The target is a DUF3846 domain-containing protein from Clostridium.

Target sequence: MNVIVVKTNDTYQIVNINNDYRELQNIVGGLIEPVHPTIAYQTEMLLPGTLFIVDEEGLLKEKALNKFGTVLYNGNALNYYPIVGDLILIAETIHMEDFRGLTDEEIDQFKVRLKAFGIKEVSTDGKED

Starting nanobody (VHH) binder, numbered sequentially: QLQLQESGPGLVKPSETLSLTCTVSGGSISFQLSFWGWIRQPPGKGLEWIGHIVVGVHTVYEPSLENRVTISVDTSKNQFSLKLSSVTAADTAVYYCARWGPSLTVDHRGQGTLVTVSS

This is the structural model for those sequences.
């Protein structure tokens, strides 16, 4: 399944992984926390049926600020409640019982949003786009 | 009710810096996630995106202008600005300040101000 990893250094990468929460844990570097920020849906920064995942203990581990995640969570207020560490843009099934990968259309729409934030794609060959 | 108004000199000499201010009224530039920026329309041409700022996050510029353009914000005055350095006649255009959402659709725009680059 395809997901988008948004890093704390203002880059993102499209990653193909198995639908296994351990692969999600490896990406965020800890136990996963799904986040459904109301304001991100109201402002259309998150697509219907999508969410982001972070390290549940990222603050305790003093991980770096994720500007994209923090803005999605708080609107324009970067320092109100910090979202930290690398984050995963992903989707849920209708009953929210399982994760699913992003569709090609969802990926294209998130690329528009990430580009608008000045977040650059890092290709699978390690080059920035 | 949200209103944007451009202000600044209408005439700029070649090689000098074009400087414009957008004053926002009827709402705060830091209230909600929004993109605040500048577009221009050269004579006889279509609209050209110059760049925008996500307040407190990042500034994004058109790559061909990146070396000459600065967009900044003053939240205490509810204003944002454009500086375009080393102007030539090719920079003559109607300049608009604007707001748009994450789908990059302009939802508010000023009236526009003509800036002529002439000796």
């Amino acid at each position: 399944m395809n997901v988008i990893v948004v890093k704390t250094n203002d880059t993102y990468q499209i990653v193909n992984i198995n639908n296994d929460y351990r692969e999600l844990q490896n990406i965020v570097g800890g136990l996963i926390e799904p986040v459904h920020p109301t304001i991100a849906y109201q402002t259309e920064m998150l697509l219907p049926g999508t969410l982001f995942i972070v390290d549940e203990e990222g603050l305790l581990k003093e991980k770096a600020l994720n500007k994209f995640g923090t803005v999605l969570y708080n609107g324009n207020a970067l320092n109100y409640y910090p979202i930290v560490g690398d984050l995963i843009l992903i989707a849920e099934t209708i009953h929210m019982e399982d994760f699913r990968g992003l569709t090609d259309e969802e990926i294209d729409q998130f690329k528009v949003r990430l580009k608008a934030f000045g977040i650059k794609e890092v290709s699978t060959d390690g080059k920035e786009d | 009710q949200l209103q944007l108004q451009e202000s600044g000199p209408g005439l700029v000499k070649p090689s000098e810096t074009l400087s414009l201010t957008c004053t926002v009224s009827g709402g705060s530039i830091s209230f909600q996630l929004s993109f605040w920026g500048w577009i221009r329309q050269p004579p006889g041409k279509g609209l050209e995106w110059i760049g925008h700022i996500v307040v407190g996050v990042h500034t994004v510029y058109e790559p061909s202008l990146e070396n000459r353009v600065t967009i900044s914000v003053d939240t205490s005055k509810n204003q944002f600005s454009l500086k375009l350095s080393s102007v030539t006649a090719a920079d003559t255009a109607v300049y608009y300040c604007a707001r748009w959402g994450p789908s990059l659709t302009v939802d508010h725009r000023g009236q526009g101000t003509l800036v002529t680059v002439s000796s």

All structures and binding effects here are computed estimates that would need confirming by experiment.

V to T at position 60 on the binder: predicted binding down versus the starting sequence. Neither version settles into a reliable pose, so contacts cannot explain this CDR2 result. The starting sequence remains the parent sequence, the best so far and the base for further mutations.

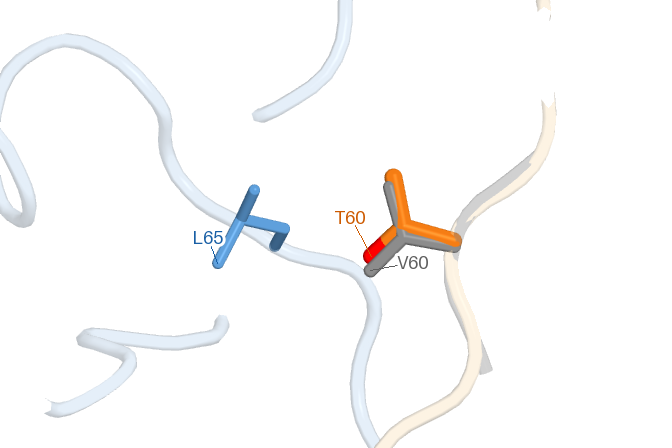
V to T at position 60 near target L65, with the old binder laid onto the new pose (old side chain gray, new orange, target residues blue). Dashes in these pictures mark polar contacts in a single prediction; the discussion ignores those that don't recur across predictions.

S to N at position 30 in the binder, compared with the parent sequence, produces roughly equivalent predicted binding. The pose remains uncertain, and this CDR1 mutation is dropped.

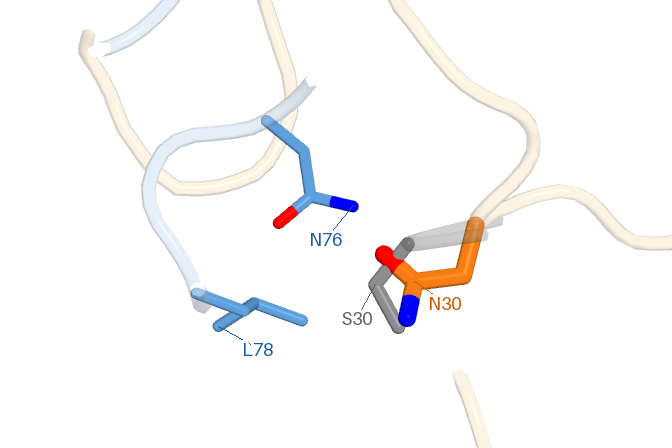
S to N at position 30, with target N76 and L78.

Predicted affinity following V to I at position 54 turns out higher. The binder now adopts a credible pose, with I54 in CDR2 resting against target F117. Isoleucine's extra carbon may help it reach the aromatic ring. This design becomes the parent sequence.

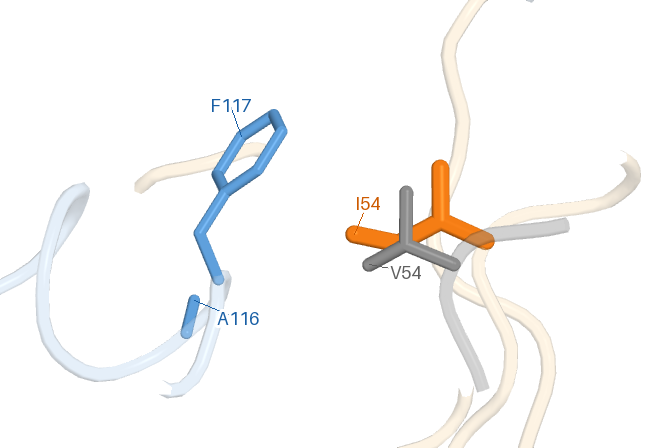
V to I at position 54, with target A116 and F117.

V to I at position 55 and V to T at position 57 on the binder: computed binding about flat. Position 55 trades a backbone hydrogen bond to target N76 for a glancing contact, while position 57 keeps target V71 but loses L78. Elsewhere, binder L33 gains target G75 and binder L104 gains target R113, but binder P102 leaves target M45. These shifts may cancel out, and neither mutation is kept.

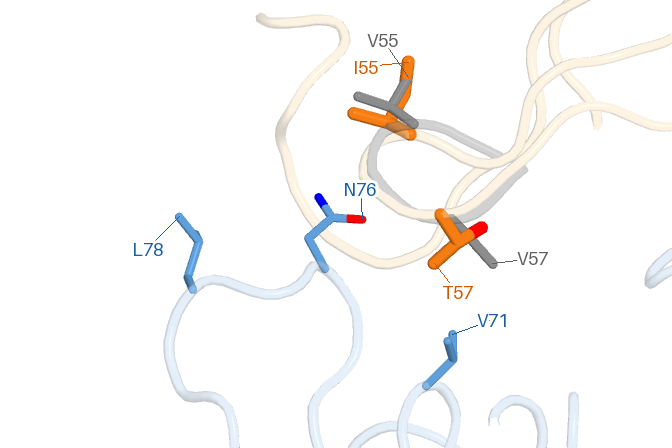
V to I at position 55 and V to T at position 57, with target V71, N76 and L78.

F to W at position 35, H to L at position 52 and L to D at position 104 produce far looser predicted binding than the parent sequence. The original residues, one from each CDR, all press against target A116, and binder H52 also hydrogen-bonds to its backbone. The variant has no dependable pose and is discarded. Disrupting this cluster is the likely cause, though no single mutation can be blamed.

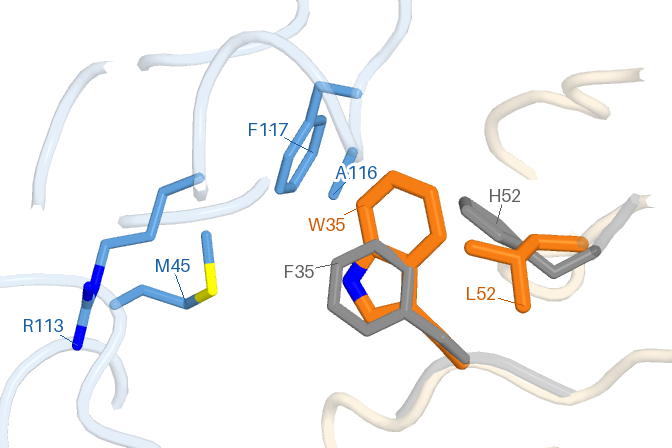
F to W at position 35 and H to L at position 52, laid onto the earlier pose beside target M45, R113, A116 and F117.

Modelled affinity following H to N at position 58 and S to T at position 103 turns out higher. Binder N58 keeps the hydrogen bond to the backbone of target F117 but gives up histidine's packing there. In CDR3, T103 brushes target R113 as well as V112, while binder L104 loses its contact with V112. These changes do not clearly explain the gain. Both mutations carry forward.

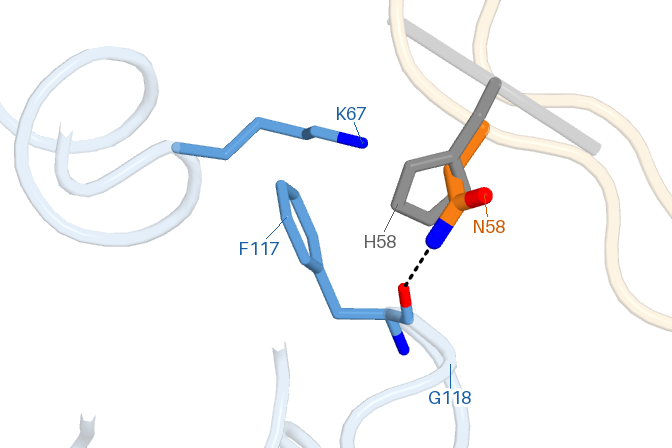
H to N at position 58, with target K67, F117 and G118.

H to W at position 52 and V to N at position 60 on the binder: predicted binding sharply down. In the parent sequence, H52 hydrogen-bonds to the backbone of target A116 and V60 lies against target G118. Tryptophan may be too bulky to preserve that bond, and asparagine may be too polar to replace valine. The variant cannot be placed reliably and is set aside.

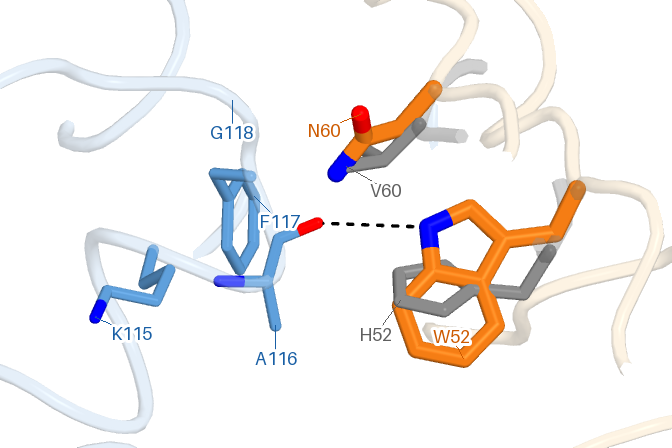
H to W at position 52 and V to N at position 60, with target K115 through G118.

F to P at position 31, V to E at position 57 and N to S at position 58 produce much looser computed binding. In the parent sequence, F31 only grazes target N76, but V57 nestles among target V71, L78 and F117, and binder N58 bonds to the F117 backbone. A charge in that hydrophobic patch, a shorter hydrogen-bonding side chain or a proline-constrained CDR1 could each explain why no clear pose survives. None is kept.

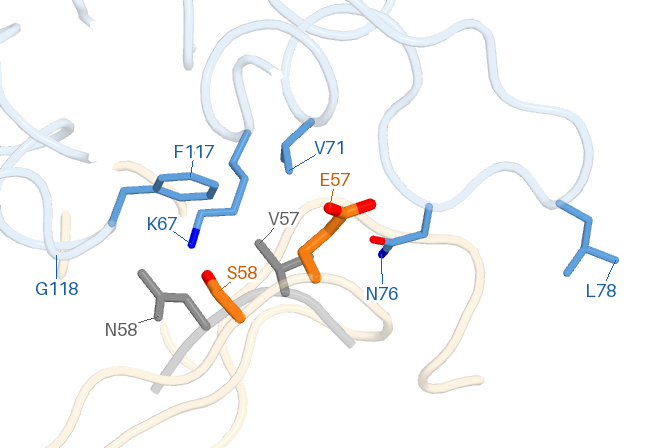
V to E at position 57 and N to S at position 58, with target K67, V71, L78 and F117.

Expected affinity following F to Y at position 35, G to Y at position 56 and N to Y at position 58 turns out far lower. The original residues meet target A116, L78 (faintly) and the F117 backbone, respectively, whereas the variant finds no convincing placement. Three larger side chains may overcrowd the interface. The parent sequence stands.

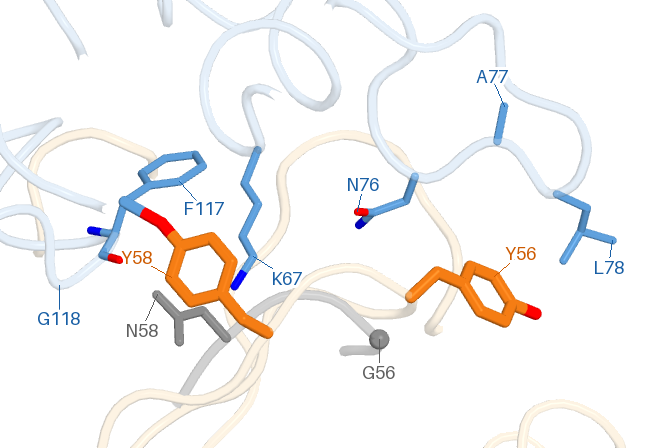
G to Y at position 56 and N to Y at position 58, with target K67, L78 and F117.

W to L at position 100 on the binder: predicted binding up versus the parent sequence. Neither side chain contacts the target consistently, but binder T103 now sits firmly against target V112. The benefit is probably indirect, perhaps because the smaller residue lets CDR3 settle differently. L100 joins the parent sequence.

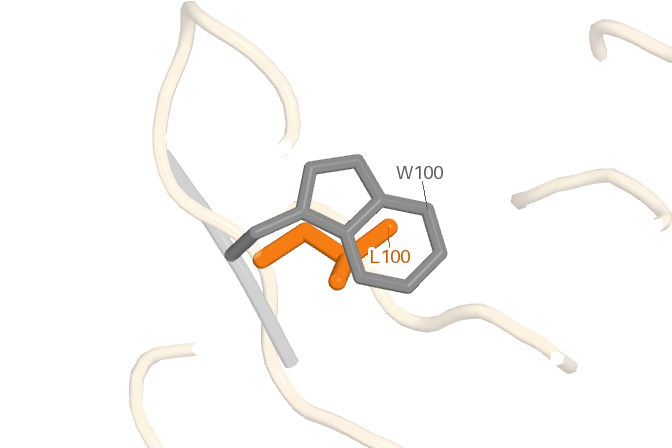
W to L at position 100, with no target residue close enough to draw.

L to D at position 104 in the binder, this time alone, produces looser modelled binding. Leucine lies snugly against target A116, while aspartate hardly reaches it. A short, charged side chain is presumably a poor partner for alanine's methyl group, and L104 stays.

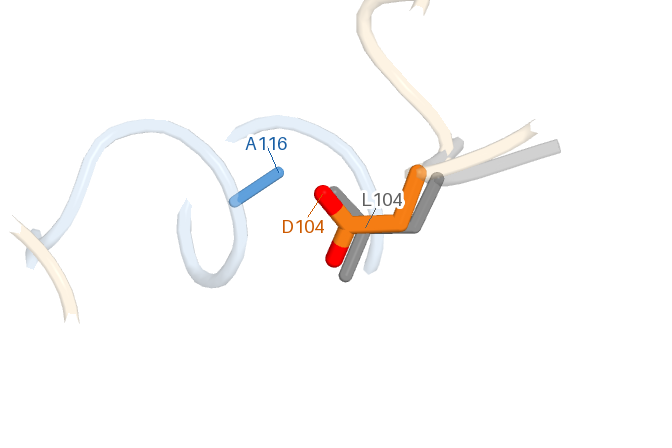
L to D at position 104, with target A116.

Predicted affinity following F to V at position 35 turns out far lower. The CDR1 phenylalanine covers target A116, and with valine the binder has no trustworthy pose. Valine is probably too small to fill the ring's space. F35 is retained.

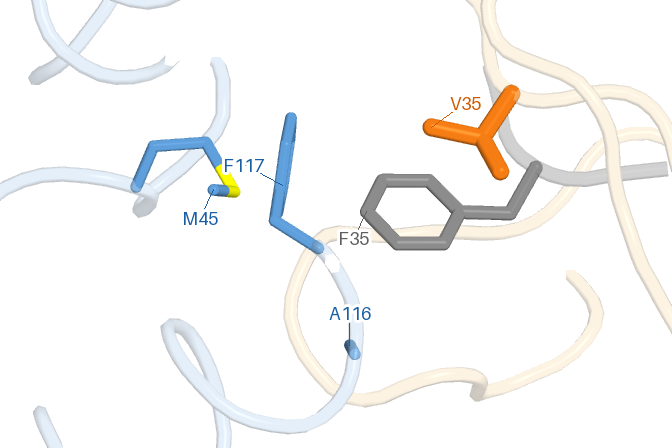
F to V at position 35, with target M45, A116 and F117.

F to D at position 31, Q to S at position 32 and P to V at position 102 on the binder: computed binding up. Position 31 still only skims target N76, while position 32 exchanges packing against target I39 for a backbone hydrogen bond to N76. Binder V102 lies on target E44 and M45, as proline does. Binder L33 also gains target N76, and binder T103 gains target R113. A closer fit of CDR1 and CDR3 may account for the gain, though the mutations' shares cannot be separated. All three enter the parent sequence.

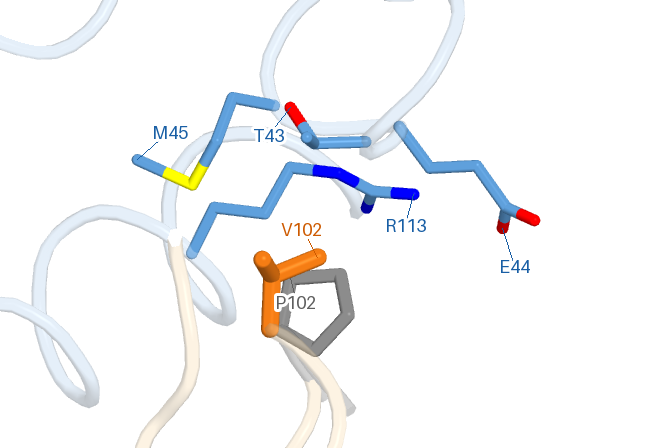
P to V at position 102, with target T43, E44, M45 and R113.

I to L at position 29, L to D at position 33 and N to D at position 58 produce far looser predicted binding. Position 29 makes no lasting target contact either way. Binder L33 spans target T43, M45, V71 and N76, of which aspartate keeps only T43. Binder D58 turns a hydrogen bond with target K67 into a salt bridge, but loses the bond to the target's F117 backbone and approaches the like-charged target D10.

Binder S34 and F35 gain contacts, while binder V57, V102 and T103 lose some. Lost hydrophobic packing and charge repulsion plausibly outweigh the gains, and the design is dropped.

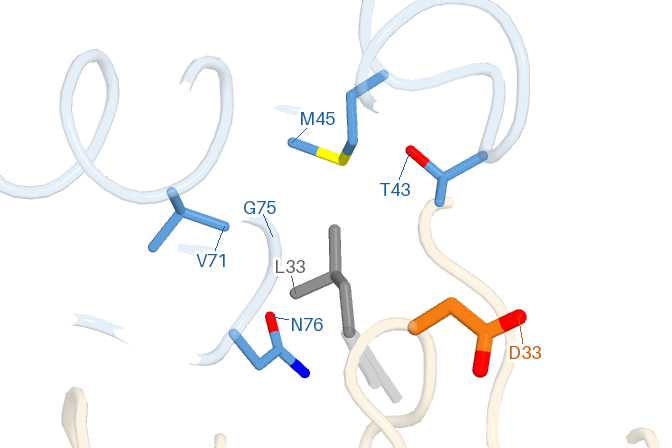
L to D at position 33, with target T43, M45, V71 and N76.

Computed affinity following F to I at position 35 turns out lower. Isoleucine fails to hold the contact with target A116. Binder S32 and L33 also lose their hold on target N76, and packing against target R113 passes from binder T103 to V102. Together with the valine result, this suggests that hydrophobicity cannot replace the ring's reach and shape. F35 stays.

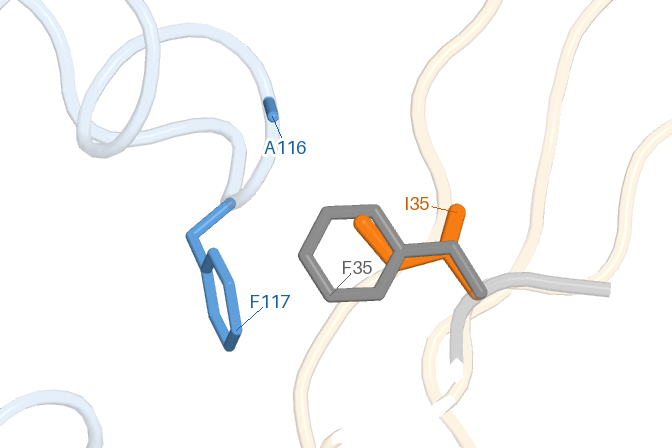
F to I at position 35, with target A116 and F117.

L to V at position 33 and V to G at position 102 on the binder: predicted binding down. Binder V33 keeps target V71 and adds packing and a backbone hydrogen bond with target G75, but gives up T43, M45 and N76. Binder G102 makes only faint contacts in place of valine's packing on target E44 and M45. Binder S32 loses its bond to target N76, although binder V57 gains target K67. Both shorter residues cover target M45 less well, which may explain the decline, and neither is kept.

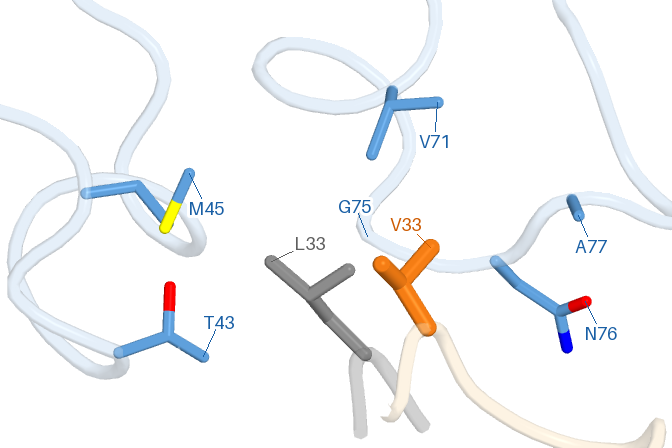
L to V at position 33, with target T43, M45, V71, G75 and N76.

The best design overall differs from the start by carrying D31, S32, I54, N58, L100, V102 and T103. It is predicted to bind far better than the starting sequence, with moderate confidence in the modelled interface.

Best sequence: QLQLQESGPGLVKPSETLSLTCTVSGGSISDSLSFWGWIRQPPGKGLEWIGHIIVGVNTVYEPSLENRVTISVDTSKNQFSLKLSSVTAADTAVYYCARLGVTLTVDHRGQGTLVTVSS

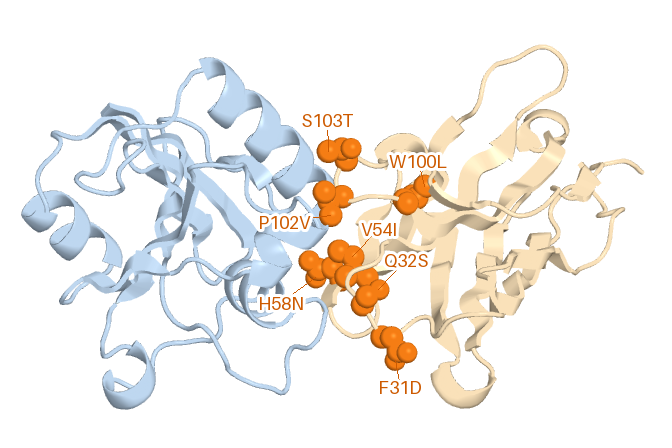
The whole final complex, with the target pale blue, the binder pale orange and side chains that differ from the start as orange spheres.

The predictions favor a binder that surrounds target A116, F117 and G118. On the binder, that means phenylalanine at 35, leucine at 104, isoleucine at 54 and valine at 60, with H52 and a neutral N58 hydrogen-bonding to the target backbone. They also favor aliphatic side chains at binder positions 33, 57 and 102 to cover target M45, V71 and L78, with binder S30 and S32 making backbone hydrogen bonds to target N76. In CDR3, leucine is preferred to tryptophan at 100, and T103 lies against target V112 and R113.

Single mutations argue against smaller branched residues at binder position 35 and aspartate at 104. Less directly, combined mutations argue against acidic residues at 33, 57 and 58, trimming 33 and 102, and larger aromatics at 35, 52, 56 and 58.